The target is a translation initiation inhibitor from Pseudomonadota.

Target sequence: MADTIPVDLPQLAQPFSWATRAAGLMFTGHGPVDASGAIAGDTMTEQARITLDNLAKAVAAAGATMDDVAQVLVYLSDVKAMPDFDAEYRRHFRAPYPNRTCVGVQGFAHPAMRVELVAYVALPAERA

Starting antibody Fv, numbered sequentially along each chain: VH: QVQLQESGPGLVKPSETLSLTCTVSGFKVSYYDWHWVRQAPGKGLEWLGVITMFGEKGYNTPFTSRLTISVDTSKNQFSLKLSSVTAADTAVYYCARGADLRFDHWGQGTLVTVSS VL: EIVLTQSPDFQSVTPKEKVTITCRASQSIDSKLHWYQQKPDQSPKLLIKHASKLESGIPSRFSGSGSGTDFTLTINSLEAEDAATYYCQQGEDLTFTFGQGTKLEIK

Modelled complex:
């Protein structure tokens, strides 16, 4: 049974929750949405920072840390920008890193987006 | 200082199409959700519709057959077209910015009178 | 469609008094209820977001409470400039609605 995890991020009009929990995991997806609800950042570096900051906020809202992230699926508009994404990624994670894949996509729901990611987080043990 | 400004004809004949434009400054129109709201004289606020930053449109049920909302990113504007108007469409029309499922910036409003 | 019903429609009020306005939703909207003030011949202005959070620049005499279906806007120690029409509003799934409005006038 999946429960919604409240996250202090702007609600968008699209039909989704920022984070849910089920079976000891947190499920969450993020893009470069700033505090006003806008798609923000003109470069991969800026968008990666915003996106990863949003992920960190959601992980903290679940009572977890970035060390609890088990897997990250990274989608880029241009895989050649992966070095710029990874520079920001290294500021948000440390070894041992979560499992990860990174792929290029033809586009996102918003044409200004350069990055979107999905993360799966191992949550702290529940009480029995 | 106003960052949203409605413009268009103040008088529209019955059965014609009401057209309004909202000019946005200080924000890129492509990055937010945009709404139209109207208020008939002496009446309450009535939400008409939205176009989201993802290009999705939602219209209030009574208007689904007559209303079109669109965005022009090159001019940083969004627009309202309401077809087949009657005197019941006489109102002050507001454009508004949507954020977090609420309206945090409003235009000054423009009165449109439907009269022959 | 979610219907928002405000009460009262109209209230004549005395300065310095506490004023309470209610908004009832036809189904639960959690805390996704927002309040606006509209003075005569002016655009609406956001007062309270998420049922109880005061918007920046709004006087502390305004407060909001409630969740689920029942919501309240309170003006503690009413001032003459608070004579206006007040609206509640909700939004979800590309659909947005206002309450019918509550007009406050000074006695």
């Amino acid at each position: 049974m999946a429960d919604t995890i409240p996250v202090d991020l702007p609600q968008l009009a699209q039909p989704f929750s920022w984070a849910t929990r089920a079976a000891g995991l947190m499920f969450t997806g993020h893009g470069p949405v700033d505090a006003s609800g806008a798609i923000a950042g003109d470069t991969m570096t800026e968008q990666a920072r915003i996106t990863l900051d949003n992920l960190a906020k959601a992980v903290a809202a679940a009572g977890a840390t970035m060390d609890d992230v088990a897997q990250v699926l990274v989608y880029l508009s241009d895989v050649k920008a992966m070095p710029d994404f990874d520079a920001e990624y290294r500021r948000h994670f440390r070894a041992p890193y979560p499992n990860r894949t990174c792929v290029g996509v033809q586009g996102f729901a918003h044409p200004a987006m350069r990055v979107e990611l999905v993360a799966y987080v191992a949550l702290p043990a529940e009480r029995a | 200082q106003v960052q949203l400004q409605e413009s268009g004809p103040g008088l529209v004949k019955p059965s014609e199409t009401l057209s309004l434009t909202c000019t946005v400054s200080g924000f890129k129109v492509s990055y937010y959700d945009w709404h139209w709201v109207r208020q008939a004289p002496g009446k309450g606020l009535e939400w008409l519709g939205v176009i989201t930053m993802f290009g999705e449109k939602g219209y209030n049920t009574p208007f689904t057959s007559r209303l079109t909302i669109s965005v022009d990113t090159s001019k940083n504007q969004f627009s309202l077209k309401l077809s087949s108007v009657t005197a019941a469409d006489t109102a002050v029309y507001y454009c508004a910015r949507g954020a977090d499922l609420r309206f945090d910036h409003w235009g000054q409003g423009t009165l449109v009178t439907v009269s022959s | 469609e979610i219907v928002l019903t405000q009460s009262p429609d109209f209230q004549s009020v005395t300065p310095k008094e506490k004023v309470t306005i209610t908004c009832r939703a036809s189904q639960s909207i959690d805390s996704k209820l927002h309040w606006y003030q509209q003075k005569p011949d002016q655009s609406p202005k956001l007062l309270i977001k998420h049922a109880s959070k005061l918007e920046s620049g709004i006087p502390s005499r305004f407060s909001g409470s409630g969740s689920g279906t029942d919501f309240t806007l309170t003006i503690n120690s009413l001032e003459a400039e608070d004579a206006a029409t007040y609206y509640c509003q909700q939004g979800e799934d590309l659909t947005f609605t206002f309450g019918q409005g509550t007009k406050l006038e000074i006695k």

Nothing here is measured: all structures and outcomes are computed predictions.

The first candidate mutates VH Phe54 to Tyr and comes out behind the starting design in the prediction. Phe54, in CDR-H2, rests against target Gln14, Ala109 and His110. Tyrosine adds only a hydroxyl, yet the model can no longer place the antibody reliably, which suggests that the extra bulk or polarity fits poorly here. The starting design remains the incumbent, the best so far and the base for the next mutation.

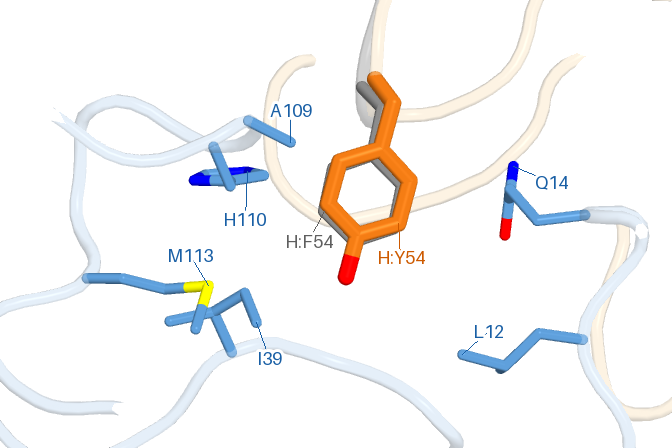
VH Phe54 to Tyr, with the old side chain in gray, the new one in orange, and target residues including Gln14, Ala109 and His110 in blue. Each close-up shows one of several predicted models, with close polar atoms joined by dashes; the description keeps to bonds found in a majority of the models.

With VH Lys28 to Tyr, predicted affinity is lower, and the lysine stays. This CDR-H1 residue has no consistent contact with the target, and the variant's binding mode is uncertain, so the contacts do not explain the result.

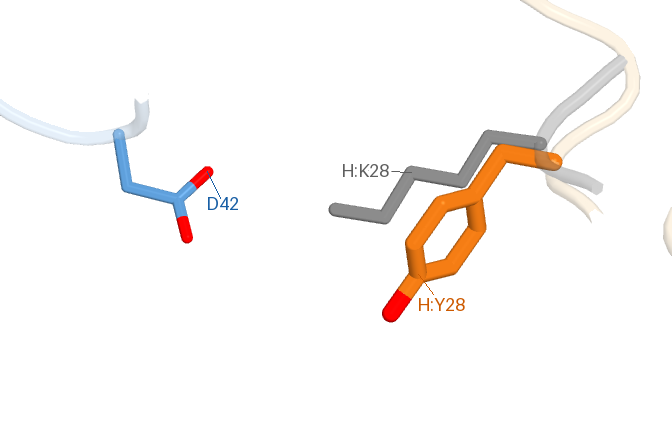
VH Lys28 to Tyr, overlaid on the incumbent's pose near target Asp42.

The next candidate combines VH Asp100 to Gly with VL Asp93 to Gly, and it outperforms the incumbent in silico. In CDR-H3, Asp100 lies against target Pro10 and hydrogen-bonds to the backbone of target Gln11, whereas Gly100 only brushes target Gln11 and Ser36. VL position 93, in CDR-L3, makes marginal contact either way. Elsewhere, VH Leu101 gains packing against target Leu12, and VH Thr52 loses its hydrogen bond to target Gln14. Removing charged side chains may let the loops settle better, though this comparison cannot divide the credit. Both glycines are carried forward.

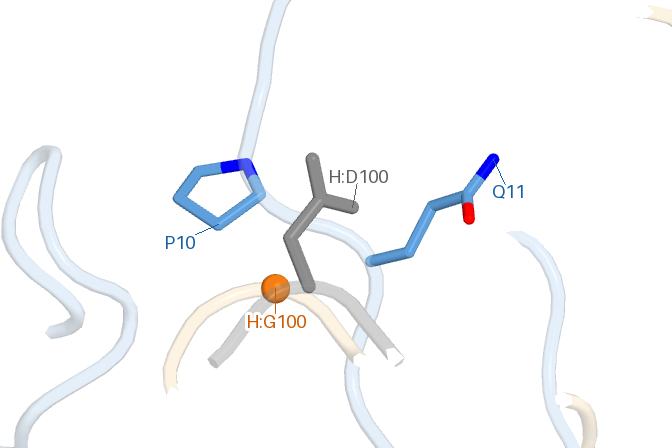
VH Asp100 to Gly beside target Pro10 and Gln11.

Pairing VH Ser30 to Asp with VH Lys57 to Ile gives a candidate expected to be a much weaker binder. Ser30, in CDR-H1, hydrogen-bonds through its backbone to target His110, while Lys57, in CDR-H2, has no stable target contact. The variant yields no dependable complex. A new charge beside that backbone bond might disturb it, but either mutation could be responsible, and neither is kept.

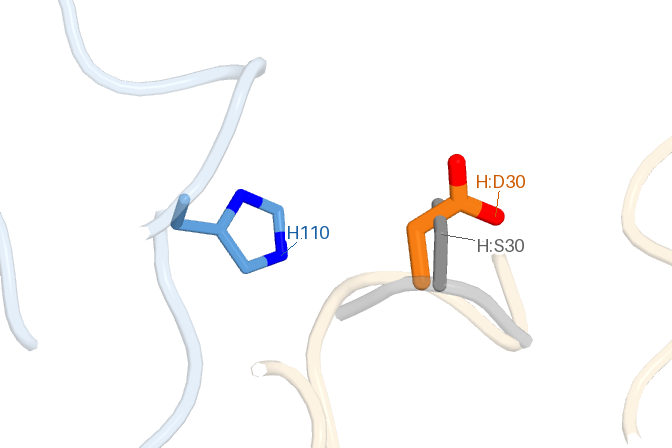
VH Ser30 to Asp, superimposed on the incumbent's pose with target His110.

VH Asp33 to Ala comes out far behind in the prediction and is dropped. This CDR-H1 aspartate only grazes target Ala13, too little to explain why the antibody's placement becomes uncertain without it. One possibility is that it helps hold the surrounding loops in shape.

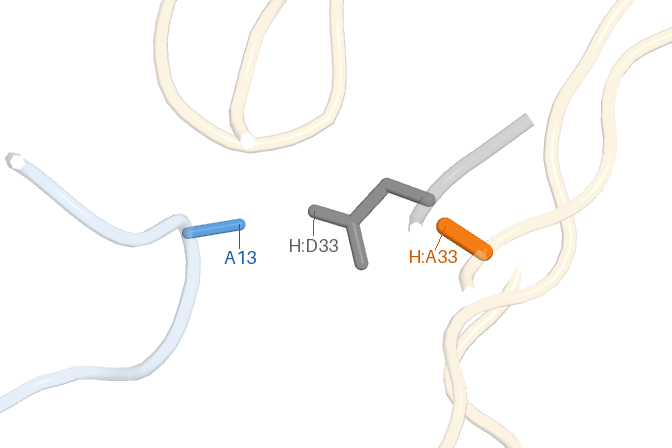
VH Asp33 to Ala next to target Ala13.

For VH Phe54 to Gln, predicted affinity is much lower. A flexible amide replaces the ring that meets target Gln14, Ala109 and His110, and no well-defined binding mode remains. Together with the tyrosine result, this points to a preference for a flat, nonpolar surface. Phe54 stays.

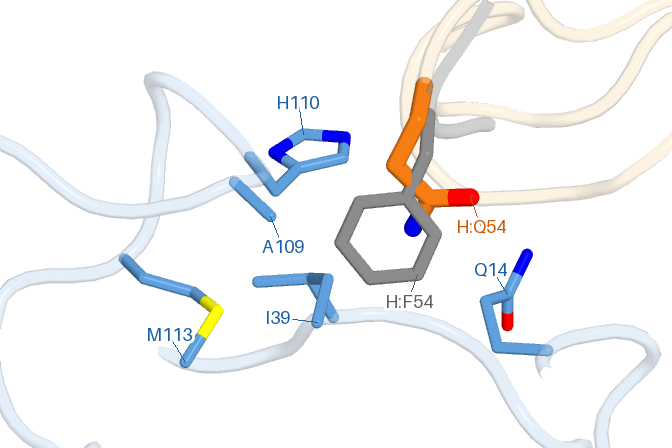
VH Phe54 to Gln, laid onto the incumbent's pose among target Gln14, Ile39, Ala109, His110 and Met113.

Mutating VH Leu101 to Lys produces a candidate that underperforms heavily in silico. From CDR-H3, the leucine lies along target Gln11, Leu12 and Ala13. The lysine variant cannot be positioned with confidence, plausibly because burying a charge against this largely nonpolar stretch is costly. The incumbent is unchanged.

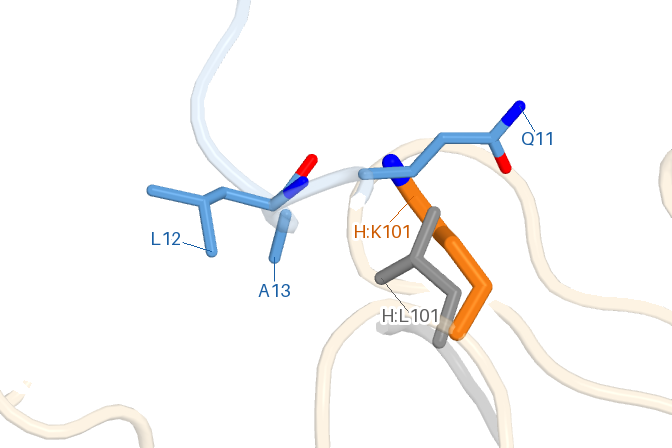
VH Leu101 to Lys, overlaid on the incumbent's pose along target Gln11, Leu12 and Ala13.

VH Tyr32 to Ala and VH Leu101 to Ile together come out far behind in the prediction. Tyr32, in CDR-H1, hydrogen-bonds to target Ser36 and leans on target Ala38, and an alanine side chain has neither the polar group nor the reach. Isoleucine stays hydrophobic but branches closer to the backbone, which could spoil the fit along target Gln11 to Ala13. The modelled complex is unreliable and the effects cannot be separated, and both mutations are discarded.

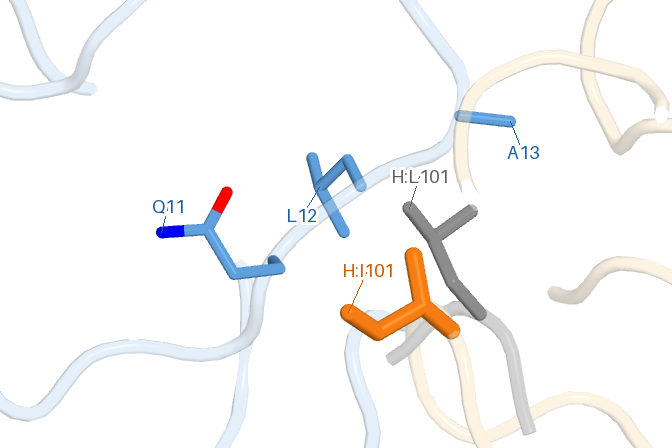
VH Leu101 to Ile with target Gln11, Leu12 and Ala13.

The candidate carrying VH Met53 to Ser is expected to be a far weaker binder. This CDR-H2 methionine nestles against target Leu12, Ile39 and His110, and its backbone hydrogen-bonds to that histidine. Serine is probably too short and polar to cover such a hydrophobic patch, and the model finds no convincing arrangement with it. Met53 is retained.

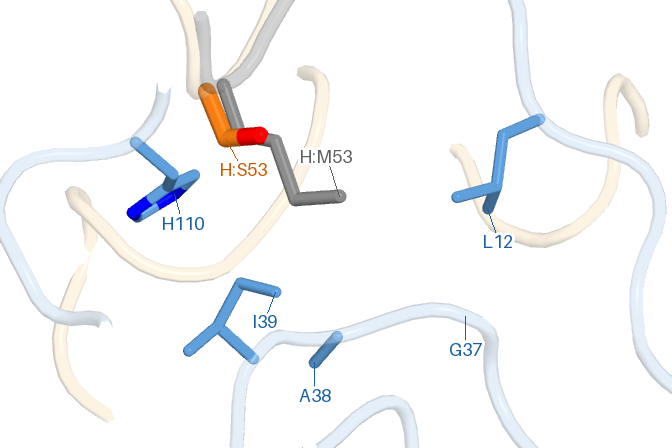
VH Met53 to Ser amid target residues including Leu12, Ile39 and His110.

When VH Ser30 to Asn accompanies VH Phe54 to Trp, predicted affinity is sharply lower. Both original residues engage target His110, Ser30 through its backbone and Phe54 by packing, and the variant's docking is unclear. The larger indole may crowd the site, or asparagine may shift CDR-H1. The incumbent keeps serine and phenylalanine.

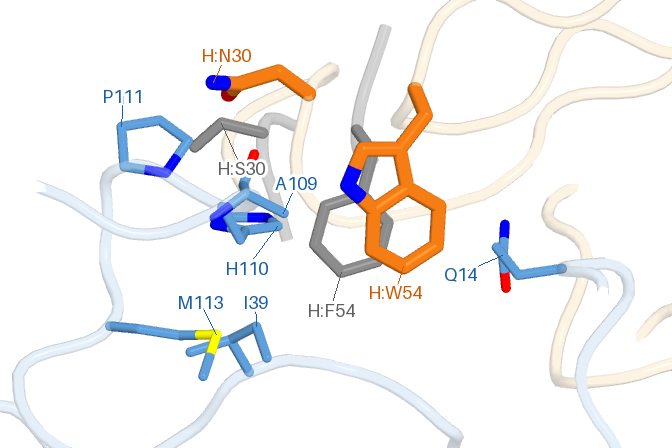
VH Phe54 to Trp and VH Ser30 to Asn around target residues including Gln14, Ala109, His110 and Pro111.

VH Tyr32 to Gln comes out ahead in the prediction. Glutamine preserves the hydrogen bond to target Ser36 and the packing against target Ala38, and adds a hydrogen bond to the backbone of that serine. Other positions also engage: VH Phe27 meets target Ala38, VH Ala99 meets target Ser36, and VH Tyr31 forms a backbone-to-backbone hydrogen bond with target Ile39. The slimmer amide, both a donor and an acceptor, seems to let this target loop sit closer. This candidate becomes the incumbent.

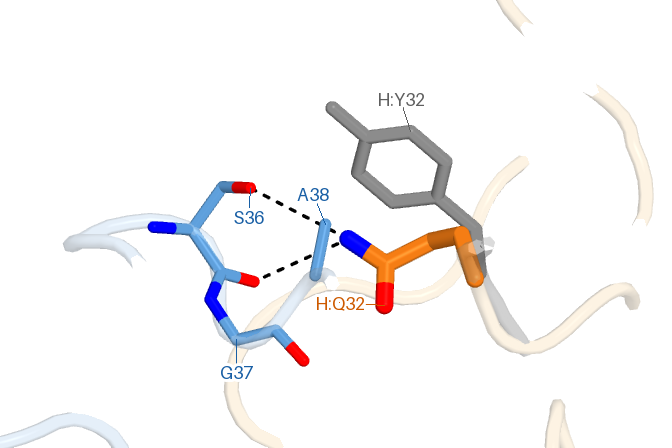
VH Tyr32 to Gln beside target Ser36, Gly37 and Ala38.

A candidate with VH Thr52 to His and VH Phe54 to Glu underperforms by a wide margin in silico. In the incumbent, Thr52 only skims target Ala13 and Gln14, while Phe54 still sits against target Gln14, Ala109 and His110. No trustworthy pose emerges for the variant. A penalty for trading the ring for a carboxylate would fit the other results at position 54, although the bulkier histidine may contribute. Neither mutation is adopted.

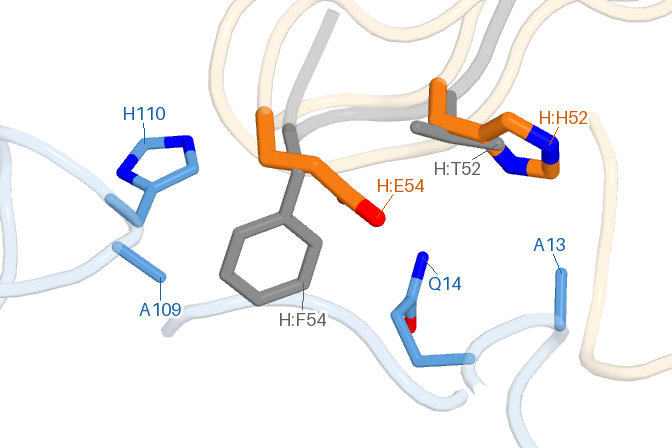
VH Phe54 to Glu and VH Thr52 to His, superimposed on the incumbent's pose with target Ala13, Gln14, Ala109 and His110.

With VH Tyr31 to Arg, the antibody is expected to be a stronger binder. This CDR-H1 position keeps its backbone pairing with target Ile39 and its packing against target Ile39 and Ala112, but gives up packing against target His110. In exchange, arginine hydrogen-bonds to the backbone of target Ile39 and forms a salt bridge with target Asp42. Its long stem appears to supply packing while its charged tip reaches polar partners. Arg31 is carried forward.

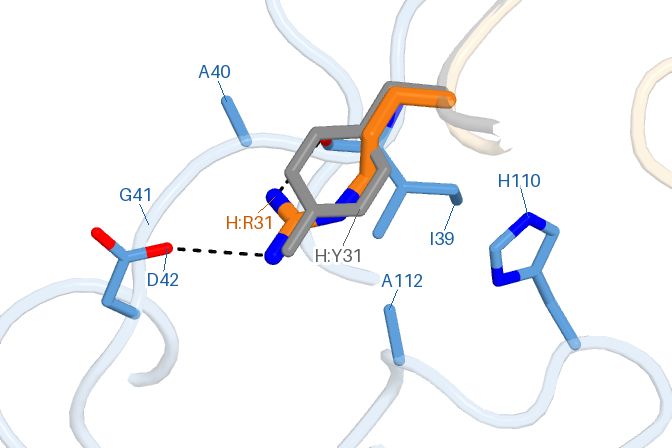
VH Tyr31 to Arg with target residues including Ile39, Asp42, His110 and Ala112.

VL Gly93 to Asp, which restores the starting residue, comes out behind in the prediction. Either residue makes only glancing contact with target Ala13, but with aspartate the neighboring VL Glu92 loses its hydrogen bond to target Gln11. Adjacent negative charges or reduced backbone freedom may reposition CDR-L3. The comparison isolates a predicted benefit of Gly93 in this background, and the glycine stays.

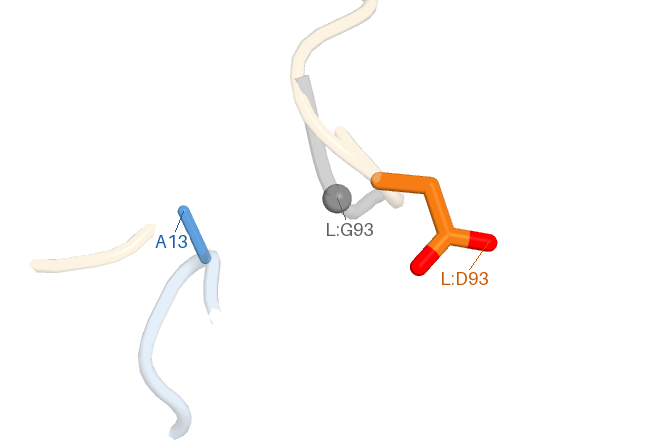
VL Gly93 to Asp near target Ala13.

For VH Arg31 to Tyr combined with VH Glu56 to Ala, predicted affinity is far lower. The mutations remove the side chains that form the salt bridge to target Asp42 and, from CDR-H2, a hydrogen bond to target Gln14, and the model fails to settle on a complex. Earlier incumbents have a defined pose with Tyr31, so losing Glu56 probably adds to the damage. Both mutations are set aside.

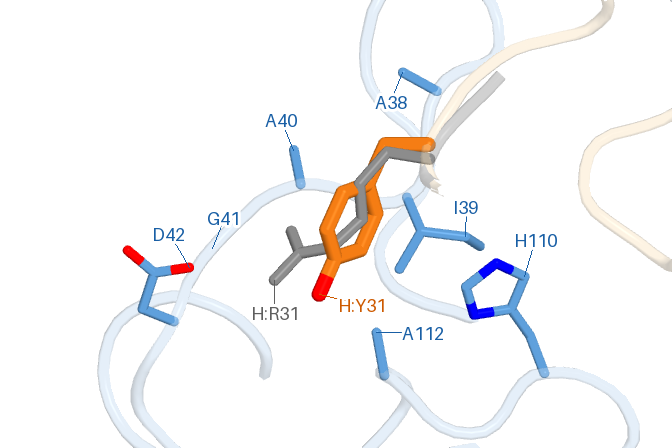
VH Arg31 to Tyr, laid onto the incumbent's pose near target residues including Ile39, Asp42, His110 and Ala112.

The best design overall carries VH Tyr31 to Arg, VH Tyr32 to Gln, VH Asp100 to Gly and VL Asp93 to Gly. It comes out far ahead of the start in the prediction, with a confidently modelled interface.

Final sequence: VH: QVQLQESGPGLVKPSETLSLTCTVSGFKVSRQDWHWVRQAPGKGLEWLGVITMFGEKGYNTPFTSRLTISVDTSKNQFSLKLSSVTAADTAVYYCARGAGLRFDHWGQGTLVTVSS VL: EIVLTQSPDFQSVTPKEKVTITCRASQSIDSKLHWYQQKPDQSPKLLIKHASKLESGIPSRFSGSGSGTDFTLTINSLEAEDAATYYCQQGEGLTFTFGQGTKLEIK

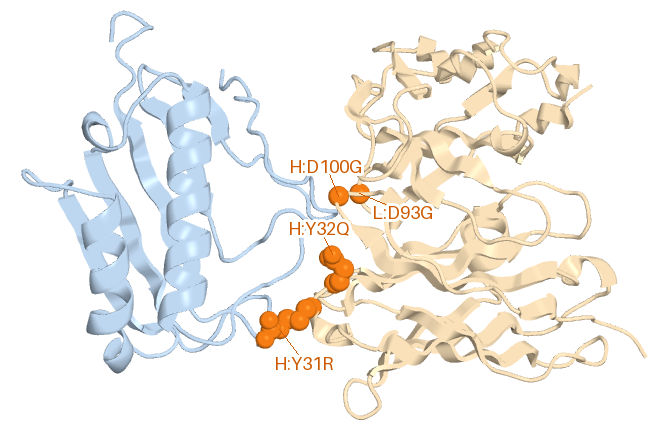
The whole final complex, with the target in pale blue, the antibody in pale orange, and side chains that differ from the start as orange spheres.

Against this target, the predictions favor a binder that grips several loops, mainly through VH. Along target Ser36 to Asp42, they favor long polar side chains: glutamine at VH 32 to hydrogen-bond with target Ser36, and arginine at VH 31 to reach target Asp42 and the backbone of target Ile39. VH Phe27 and VH Ala99 add packing on the same loop.

The preferred hydrophobic contacts come from VH Met53 against target Ile39 and His110, VH Phe54 against target Gln14, Ala109 and His110, and VH Leu101 along target Gln11 to Ala13. Hydrogen bonds accompany them, from the VH Ser30 backbone to target His110, VH Glu56 to target Gln14, and VL Glu92 to target Gln11, which also rests against VL Lys32. Glycine is favored over aspartate at VL 93, while glycine at VH 100 is supported only as part of a pair.

The predictions argue against replacing VH Phe54, even with tyrosine, against a short polar residue at VH 53, and against lysine at VH 101. They also favor keeping VH Lys28 and VH Asp33, a reminder that a residue with little target contact is not necessarily free to change.